User: One arginine stands out on this target, a positive charge on a helix whose neighbours at the site include leucines, tyrosines and methionines. The target is a DUF7294 domain-containing protein from Eurybiavirus, and the binder is a nanobody.
Target sequence: MLSLYNVLSILLMFYDEQETLEKVIVDIPSRTFTIVSDKGDTKKISCNPDQFMRVLEVVREMVPVTDVSYV
Starting nanobody: QVQLQESGGGLVQAGGSLRLSCVASGRSVSDLITVWFRQAPGKERKFVAAIQDRRTMYAESVKGRFTISRDNAKNTVHLQMNSLKPEDTAVYYCHSPDRYTDADYWGKGTQVTVSS

A model of the two together, with the target as the first chain:
Amino acid sequence: MLSLYNVLSILLMFYDEQETLEKVIVDIPSRTFTIVSDKGDTKKISCNPDQFMRVLEVVREMVPVTDVSYV
Amino acid sequence: QVQLQESGGGLVQAGGSLRLSCVASGRSVSDLITVWFRQAPGKERKFVAAIQDRRTMYAESVKGRFTISRDNAKNTVHLQMNSLKPEDTAVYYCHSPDRYTDADYWGKGTQVTVSS
């Protein structure tokens, strides 16, 4: 089960001294988040149905709305 | 269990500074992800800043003005708020998710009011 701690930890990986989070792409049908940095690095998080809404809430609370897109 | 308590809020004029503290008990702050949120009256709670180890993340509206840091000796996370604006007026909450469970830990909040 994907914990809130693990989601936050993944988001923070893109905030070391050398890169920043550029956007989060939300794919609702596949329950997948793609996190993209300004250096082109990506991280993909796949969720089961129970976890998807929790992760989406975290993304919306932590990531500026202009940096979130839906596919 | 983890308990979080905020302090350092108050009334300050625009352009001023405040330093918030979030003291943890039950676990070391070095083992936590600590997040600051804020909520203005009648508005949704919004992300401000987060810290894990040496990694920090800031909301765009506070970058360059706010600094989150950790003091392991005092088991405390700080939010240094500089160049404060009336828009920063809110209750500021300290938050940490549990590493192994779905539990969330929240402080009771500290009021920050920035006047013109």
């Amino acid at each position: 089960m994907l914990s809130l701690y693990n989601v936050l930890s993944i988001l923070l990986m893109f905030y070391d001294e050398q890169e920043t989070l550029e956007k989060v792409i939300v794919d609702i049908p596949s329950r997948t988040f793609t996190i993209v940095s300004d250096k082109g690095d990506t991280k993909k998080i796949s969720c089961n149905p129970d976890q998807f809404m929790r992760v989406l809430e975290v993304v919306r609370e932590m990531v500026p709305v202009t940096d979130v897109s839906y596919v | 269990q983890v308990q979080l308590q905020e302090s350092g809020g108050g009334l300050v004029q625009a352009g001023g500074s405040l330093r918030l503290s979030c003291v943890a008990s039950g676990r070391s702050v070095s083992d936590l992800i600590t997040v600051w949120f804020r909520q203005a009256p009648g508005k949704e709670r919004k992300f401000v800043a987060a810290i894990q180890d040496r990694r920090t993340m800031y909301a765009e509206s506070v970058k360059g003005r706010f600094t989150i840091s950790r003091d392991n000796a005092k088991n405390t996370v700080h939010l240094q708020m500089n160049s404060l604006k009336p828009e920063d007026t809110a209750v500021y909450y300290c938050h940490s998710p549990d590493r192994y469970t779905d539990a969330d830990y929240w402080g009771k909040g500290t009021q920050v009011t920035v006047s013109s």
What should I know before we go through the mutations?

Model: The arginine is the target's Arg54, and the starting nanobody meets it with Asp102 in CDR3. Nearby, CDR1 and CDR2 lie along target residues such as Tyr5, Leu8, Leu12 and Tyr15. Numbering simply runs along each chain. The structures are models, and every verdict on binding is a prediction drawn from a modelled interface score, not a measurement. The starting design is our first reference.

User: Take I33F in CDR1 together with D102F in CDR3. How does that mutant do?

Model: It ranks worse, so the reference stays. Ile33 nestles against the target's Tyr5, Leu8, Ser9 and Leu12, while Asp102 forms a salt bridge with Arg54. The mutant's model gives no dependable placement for either phenylalanine. One likely factor is that Phe102 has no charge to offer Arg54, but the two mutations can't be separated.

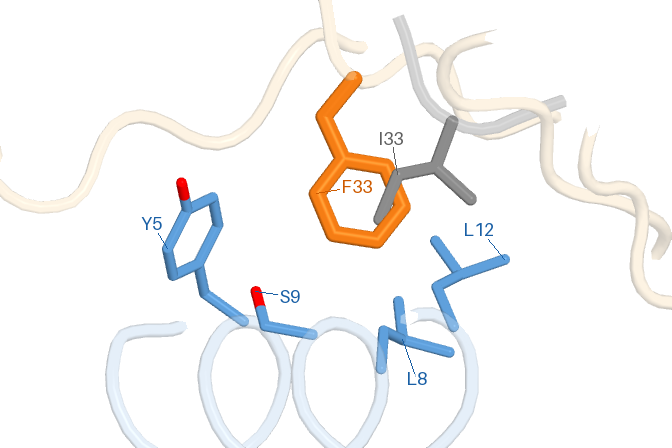
I33F in close-up, with the old side chain gray, the new one orange, and target residues Tyr5, Leu8, Ser9 and Leu12 blue. Only one of the repeated predictions is pictured each time, with dashes for its possible hydrogen bonds; some don't hold up in repeat predictions, and the text doesn't count them.

User: What about Q52T in CDR2 with D102E in CDR3?

Model: This mutant is inferior by the score, and the reference is unchanged. Gln52 hydrogen-bonds to the target's Tyr5 and Ser9. Threonine is polar but shorter, so it may not keep both bonds. Glu102 retains the negative charge for Arg54. The new positions are too uncertain to show which mutation matters.

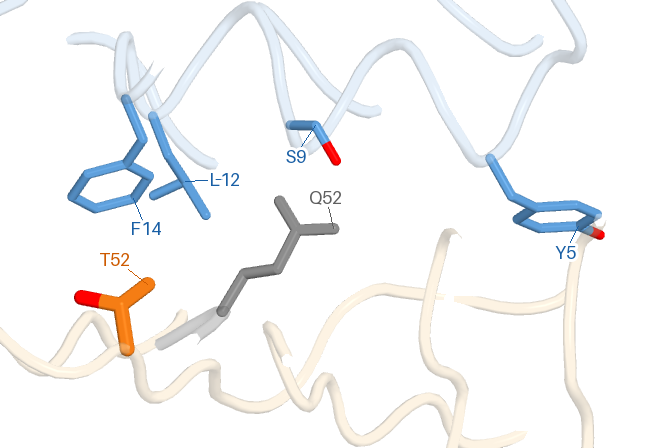
Q52T in close-up, with target residues Tyr5, Ser9, Leu12 and Phe14.

User: And Q52A with R55F, both in CDR2?

Model: Predicted binding is weaker, and the reference holds. Alanine's side chain can't hydrogen-bond as Gln52 does with Tyr5 and Ser9. Arg55 lies against the target's Leu12, Met13 and Asp16, and phenylalanine gives up its positive charge beside that aspartate. Either loss could contribute, but the modelled pose is again unreliable.

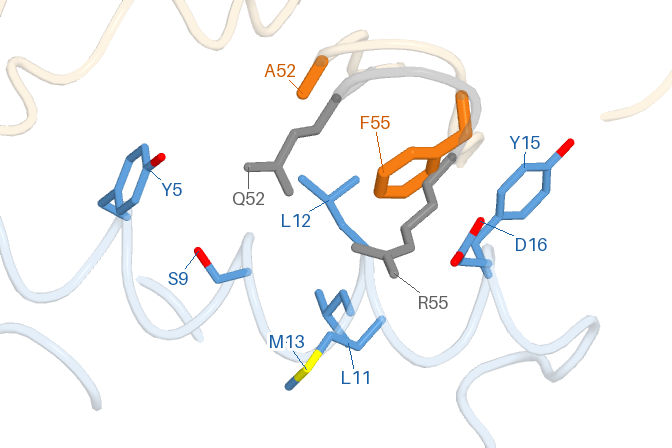
Q52A and R55F in close-up, with target residues including Ser9, Leu12, Met13 and Asp16.

User: Next, M57F in CDR2 with D98I in CDR3?

Model: The mutant ranks level with the reference, which is kept. Phe57 rests on the target's Tyr15 and Met62, just as Met57 does, so one hydrophobic side chain probably stands in for the other. Residue 98 only grazes Tyr5 either way. Elsewhere, Gln52 loses its packing against Ser9, and the salt bridge to Arg54 passes from the binder's Asp102 to its Asp104.

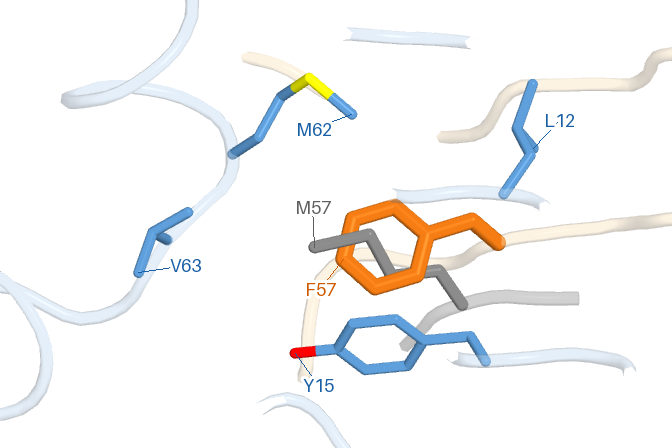
M57F in close-up, with target residues Leu12, Tyr15, Met62 and Val63.

User: How about V35Y in CDR1 with D98L in CDR3?

Model: It ranks worse than the reference, which remains in place. Val35 has only a marginal contact with the target's Leu8, and Asp98 a marginal one with Tyr5. Tyrosine is much larger than valine and may be hard to accommodate, but neither new side chain is placed reliably. The contacts don't explain the result.

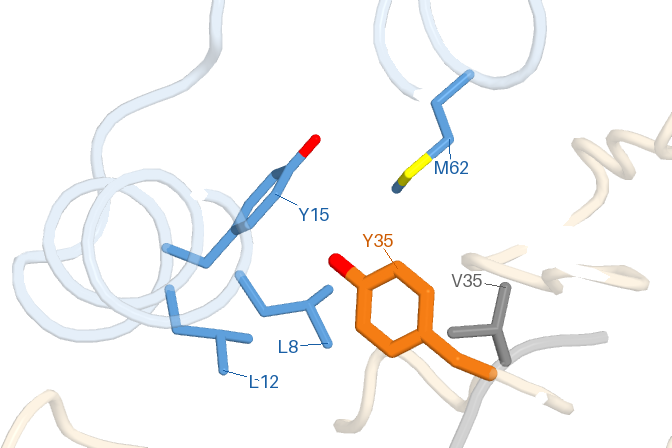
V35Y in close-up, with target residues Leu8, Leu12, Tyr15 and Met62.

User: Now V35L in CDR1 with D104E in CDR3?

Model: By the score this mutant is far superior, and it becomes the new reference. Leu35 now fits against the target's Leu8 and Met62. Glu104 reaches Leu4 and forms a salt bridge with Arg54, where Asp104 had only a slight contact with Leu4. A longer acid and a larger hydrophobic side chain plausibly both help, though the credit is shared. The gain comes despite lost packing by Ile33 on Leu12, Arg55 on Asp16 and Asp102 on Arg54.

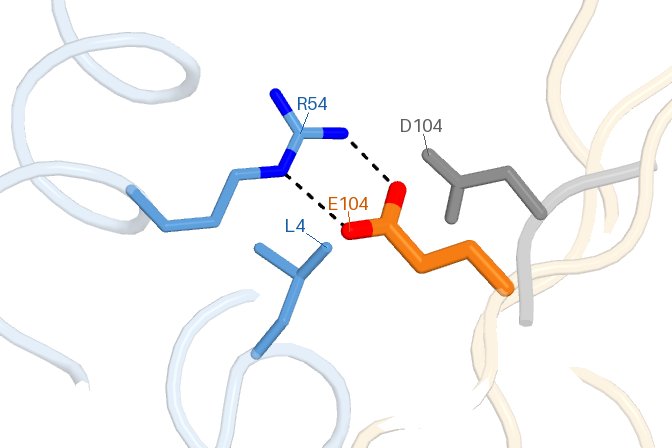
D104E in close-up, with target residues Leu4 and Arg54.

User: From that reference, what do H95W and P97R do, both in CDR3?

Model: Predicted binding is far weaker, so the mutant is dropped. Pro97 sits against the target's Leu4, Tyr5 and Leu8, while His95 has slight contact with Leu4 and Arg54. Arginine would bring a positive charge to a mostly hydrophobic patch, which is a plausible cost. The pose is not dependable, and Trp95 may share the blame.

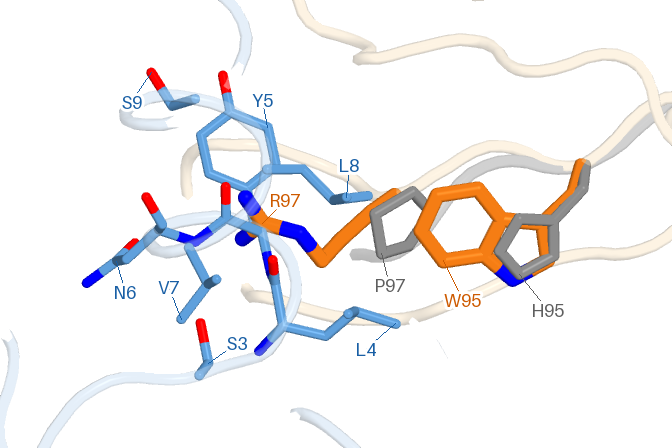
P97R and H95W, the variant laid onto the earlier design's pose, with target residues including Leu4, Tyr5 and Leu8.

User: Q52G in CDR2 with D98E in CDR3?

Model: This one ranks far worse, and the reference stays. Glycine has no side chain to replace Gln52's hydrogen bonds to Tyr5 and Ser9, and that is a likely cost. Glu98 keeps both the charge and the light touch on Tyr5. The whole pose also shifts: Leu35 loses Met62, Phe37 loses Glu61 and Glu104 loses Leu4, while Met57 gains Leu12.

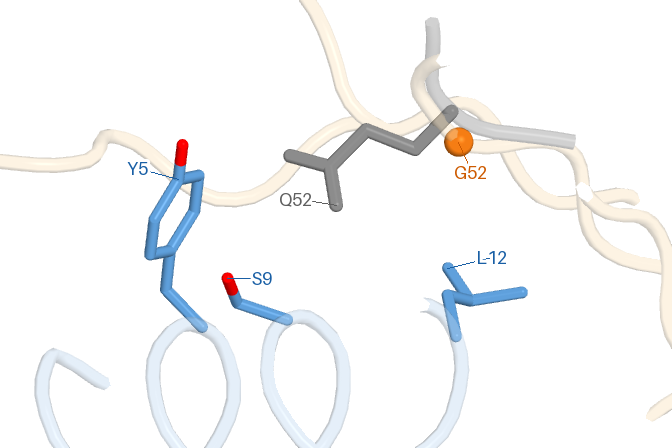
Q52G in close-up, with target residues Tyr5, Ser9 and Leu12.

User: I33L in CDR1 with R55S in CDR2?

Model: There is no real change in predicted binding, and the reference is retained. Leu33 keeps Ile33's contacts with the target's Tyr5, Leu8 and Ser9, as a similar hydrophobic residue might. Ser55 stays near Leu12 but loses Met13 and the salt bridge Arg55 makes with Asp16. Met57 gains Leu12, and Pro97 loses Leu8.

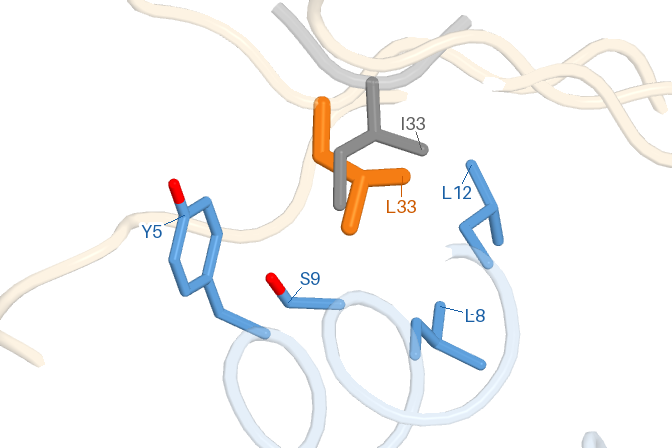
I33L in close-up, with target residues Tyr5, Leu8, Ser9 and Leu12.

User: M57I in CDR2 with P97W in CDR3?

Model: The mutant is inferior by the score and is not carried forward. Ile57 holds on to Tyr15 and Met62 and adds Leu12. Trp97 keeps the target's Leu4 and Leu8 but trades Tyr5 for Arg54. Meanwhile Leu35 loses Leu8 and Met62, and Glu104 loses its packing on Leu4. Tryptophan's bulk may disturb these neighbours, though the pairing leaves that open.

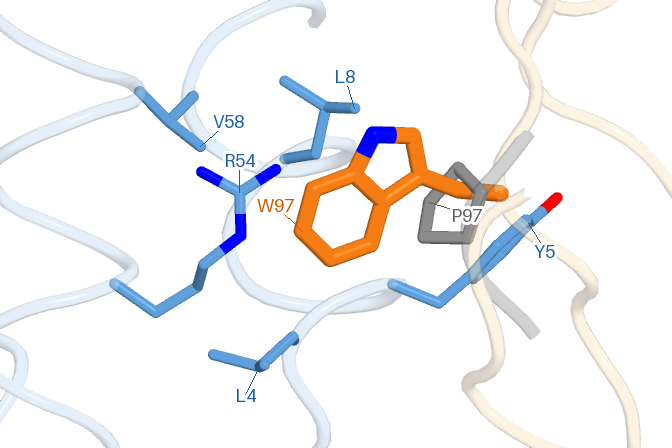
P97W in close-up, with target residues Leu4, Tyr5, Leu8, Arg54 and Val58.

User: D102Q with E104L, both in CDR3?

Model: It falls far below the reference, which stands. Leucine has no charge, so the salt bridge from Glu104 to the target's Arg54 disappears, leaving only slight contact with Leu4 and Arg54. That is the likeliest cost. Gln102 still lies against Gln51 but loses Asp102's hydrogen bond to it, so position 102 may contribute too.

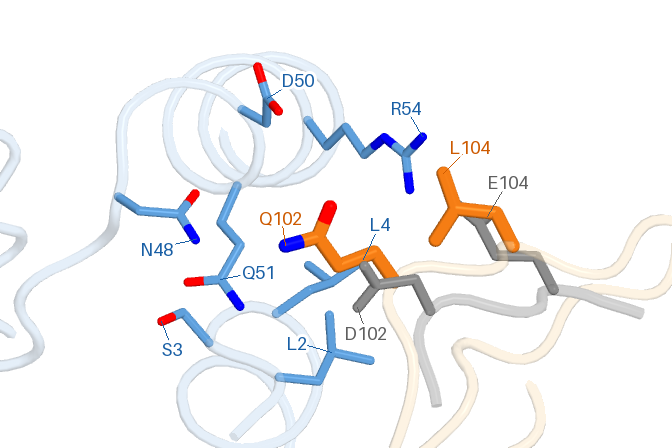
D102Q and E104L in close-up, with target residues including Leu4, Gln51 and Arg54.

User: T34S in CDR1 with M57Y in CDR2?

Model: Predicted binding is stronger, and this mutant becomes the reference. Tyr57 keeps Tyr15 and Met62, adds Leu12 and Asp16, and its side chain hydrogen-bonds to the backbone of Leu12. An aromatic ring with a polar group plausibly suits this spot. Residue 34 has no steady target contact before or after. The pose shifts as well: Glu44 gains a salt bridge with the target's Arg60, while Leu35 loses Met62, Gln52 its bond to Tyr5, and Arg55 its packing on Leu12.

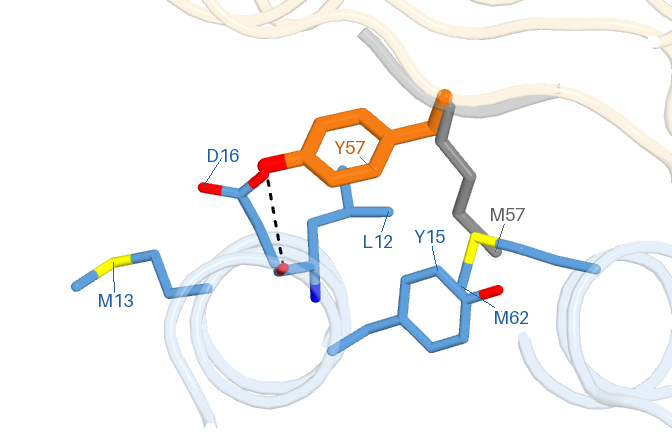
M57Y, the old binder laid onto the new pose, with target residues Leu12, Met13, Tyr15, Asp16 and Met62.

User: From there, Q52E with Y57M, both in CDR2?

Model: This mutant ranks far worse, so Tyr57 and Gln52 stay. Met57 still covers Tyr15 and Met62 but loses Leu12 and Asp16, and it cannot supply tyrosine's hydrogen bond, a probable cost. Glu52 keeps the bond to Ser9, though its added charge may matter. The salt bridge between the binder's Glu44 and the target's Arg60 also goes.

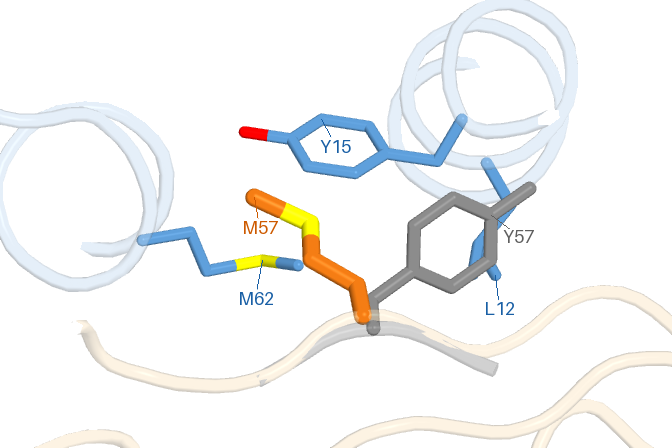
Y57M, the old binder laid onto the new pose, with target residues Leu12, Tyr15 and Met62.

User: R99E with E104Y, both in CDR3?

Model: Predicted binding drops a long way, and the reference is kept. Tyr104 still rests on Leu4, but being uncharged it can't maintain the salt bridge with the target's Arg54. Glu99 stays against Tyr5 without Arg99's hydrogen bond. Both losses may count.

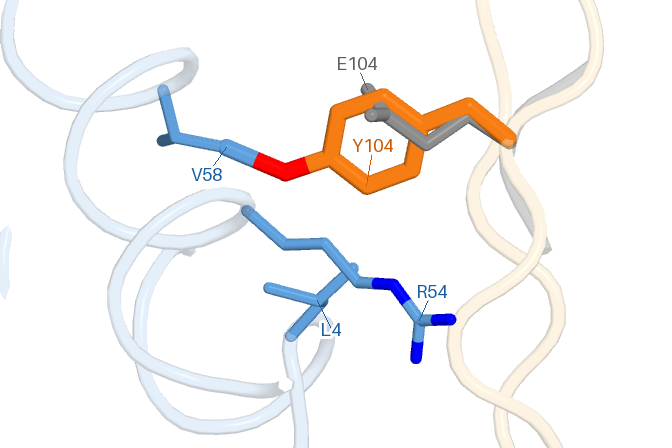
E104Y, the old binder laid onto the new pose, with target residues Leu4, Arg54 and Val58.

User: D31I in CDR1 with Y57L in CDR2?

Model: By the score it is far inferior, and the reference doesn't move. Leu57 retains Leu12, Tyr15 and Met62 but loses Asp16 and the hydrogen bond to Leu12's backbone, which a purely hydrophobic side chain can't make. Ile31 gains a hydrogen bond to Tyr5 through its own backbone, evidently not enough to compensate.

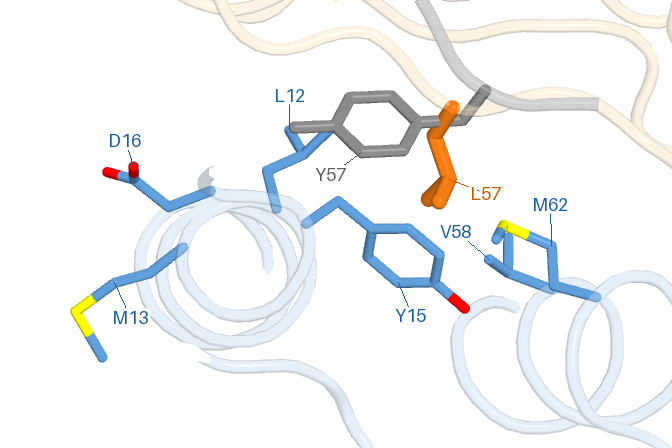
Y57L from the mutant with D31I, with target residues including Leu12, Tyr15, Asp16 and Met62.

User: And Y57L with Q52E instead?

Model: That also ranks far worse, leaving the reference as it was. Leu57 keeps only Tyr15 and Met62, again without the hydrogen bond, the likely weakness. Glu52 still bonds to Ser9 and packs against it. Ile33 and Arg55 gain Leu12, but Glu44 loses Arg60.

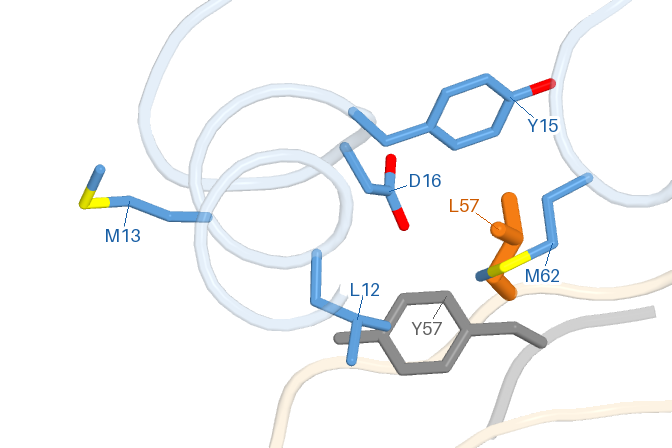
Y57L from the mutant with Q52E, with target residues Leu12, Met13, Tyr15, Asp16 and Met62.

User: So which design comes out on top?

Model: The last reference does, carrying T34S, V35L, M57Y and D104E. It ranks far better than the starting design, though confidence in its modelled interface is only moderate.
Final nanobody: QVQLQESGGGLVQAGGSLRLSCVASGRSVSDLISLWFRQAPGKERKFVAAIQDRRTYYAESVKGRFTISRDNAKNTVHLQMNSLKPEDTAVYYCHSPDRYTDAEYWGKGTQVTVSS

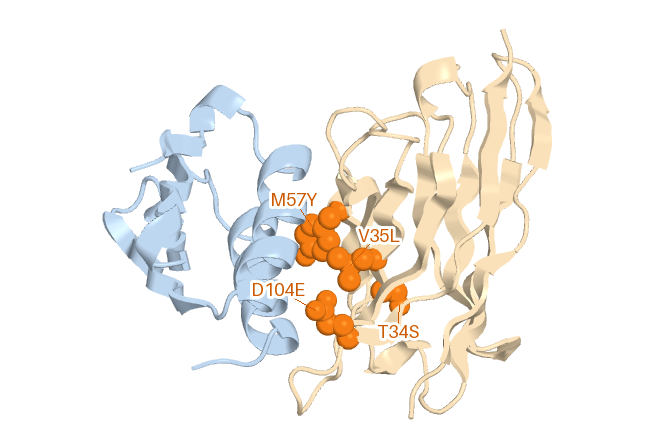
The whole final complex, target pale blue and binder pale orange, with side chains that differ from the start as orange spheres.

User: What does this target want from a binder?

Model: The predictions favor an acid at 104, glutamate above all, to pair with the target's Arg54; both mutants with an uncharged residue there fall far behind. At 57 they favor tyrosine, which combines broad packing with a hydrogen bond to Leu12's backbone. Methionine and phenylalanine rank alike there in the starting context, but returning from tyrosine to methionine, or going to leucine, accompanies large losses.

Gln52 looks worth keeping for its polar contact with Ser9: threonine, alanine, glycine and glutamate all appear in weaker mutants. Glutamate keeps that bond, so the bond alone is not the whole story. Compact hydrophobic residues seem to suit the patch around Leu8: isoleucine or leucine at 33, leucine at 35 and proline at 97. Asp102 and Arg99 are also safer left alone.

The things to avoid are losing the charge at 104, placing arginine or tryptophan at 97, and putting bulky aromatics at 33 or 35. Position 98 remains unclear, since its mutants range from level to far worse. Every mutant here pairs two mutations, so these are leanings rather than isolated effects.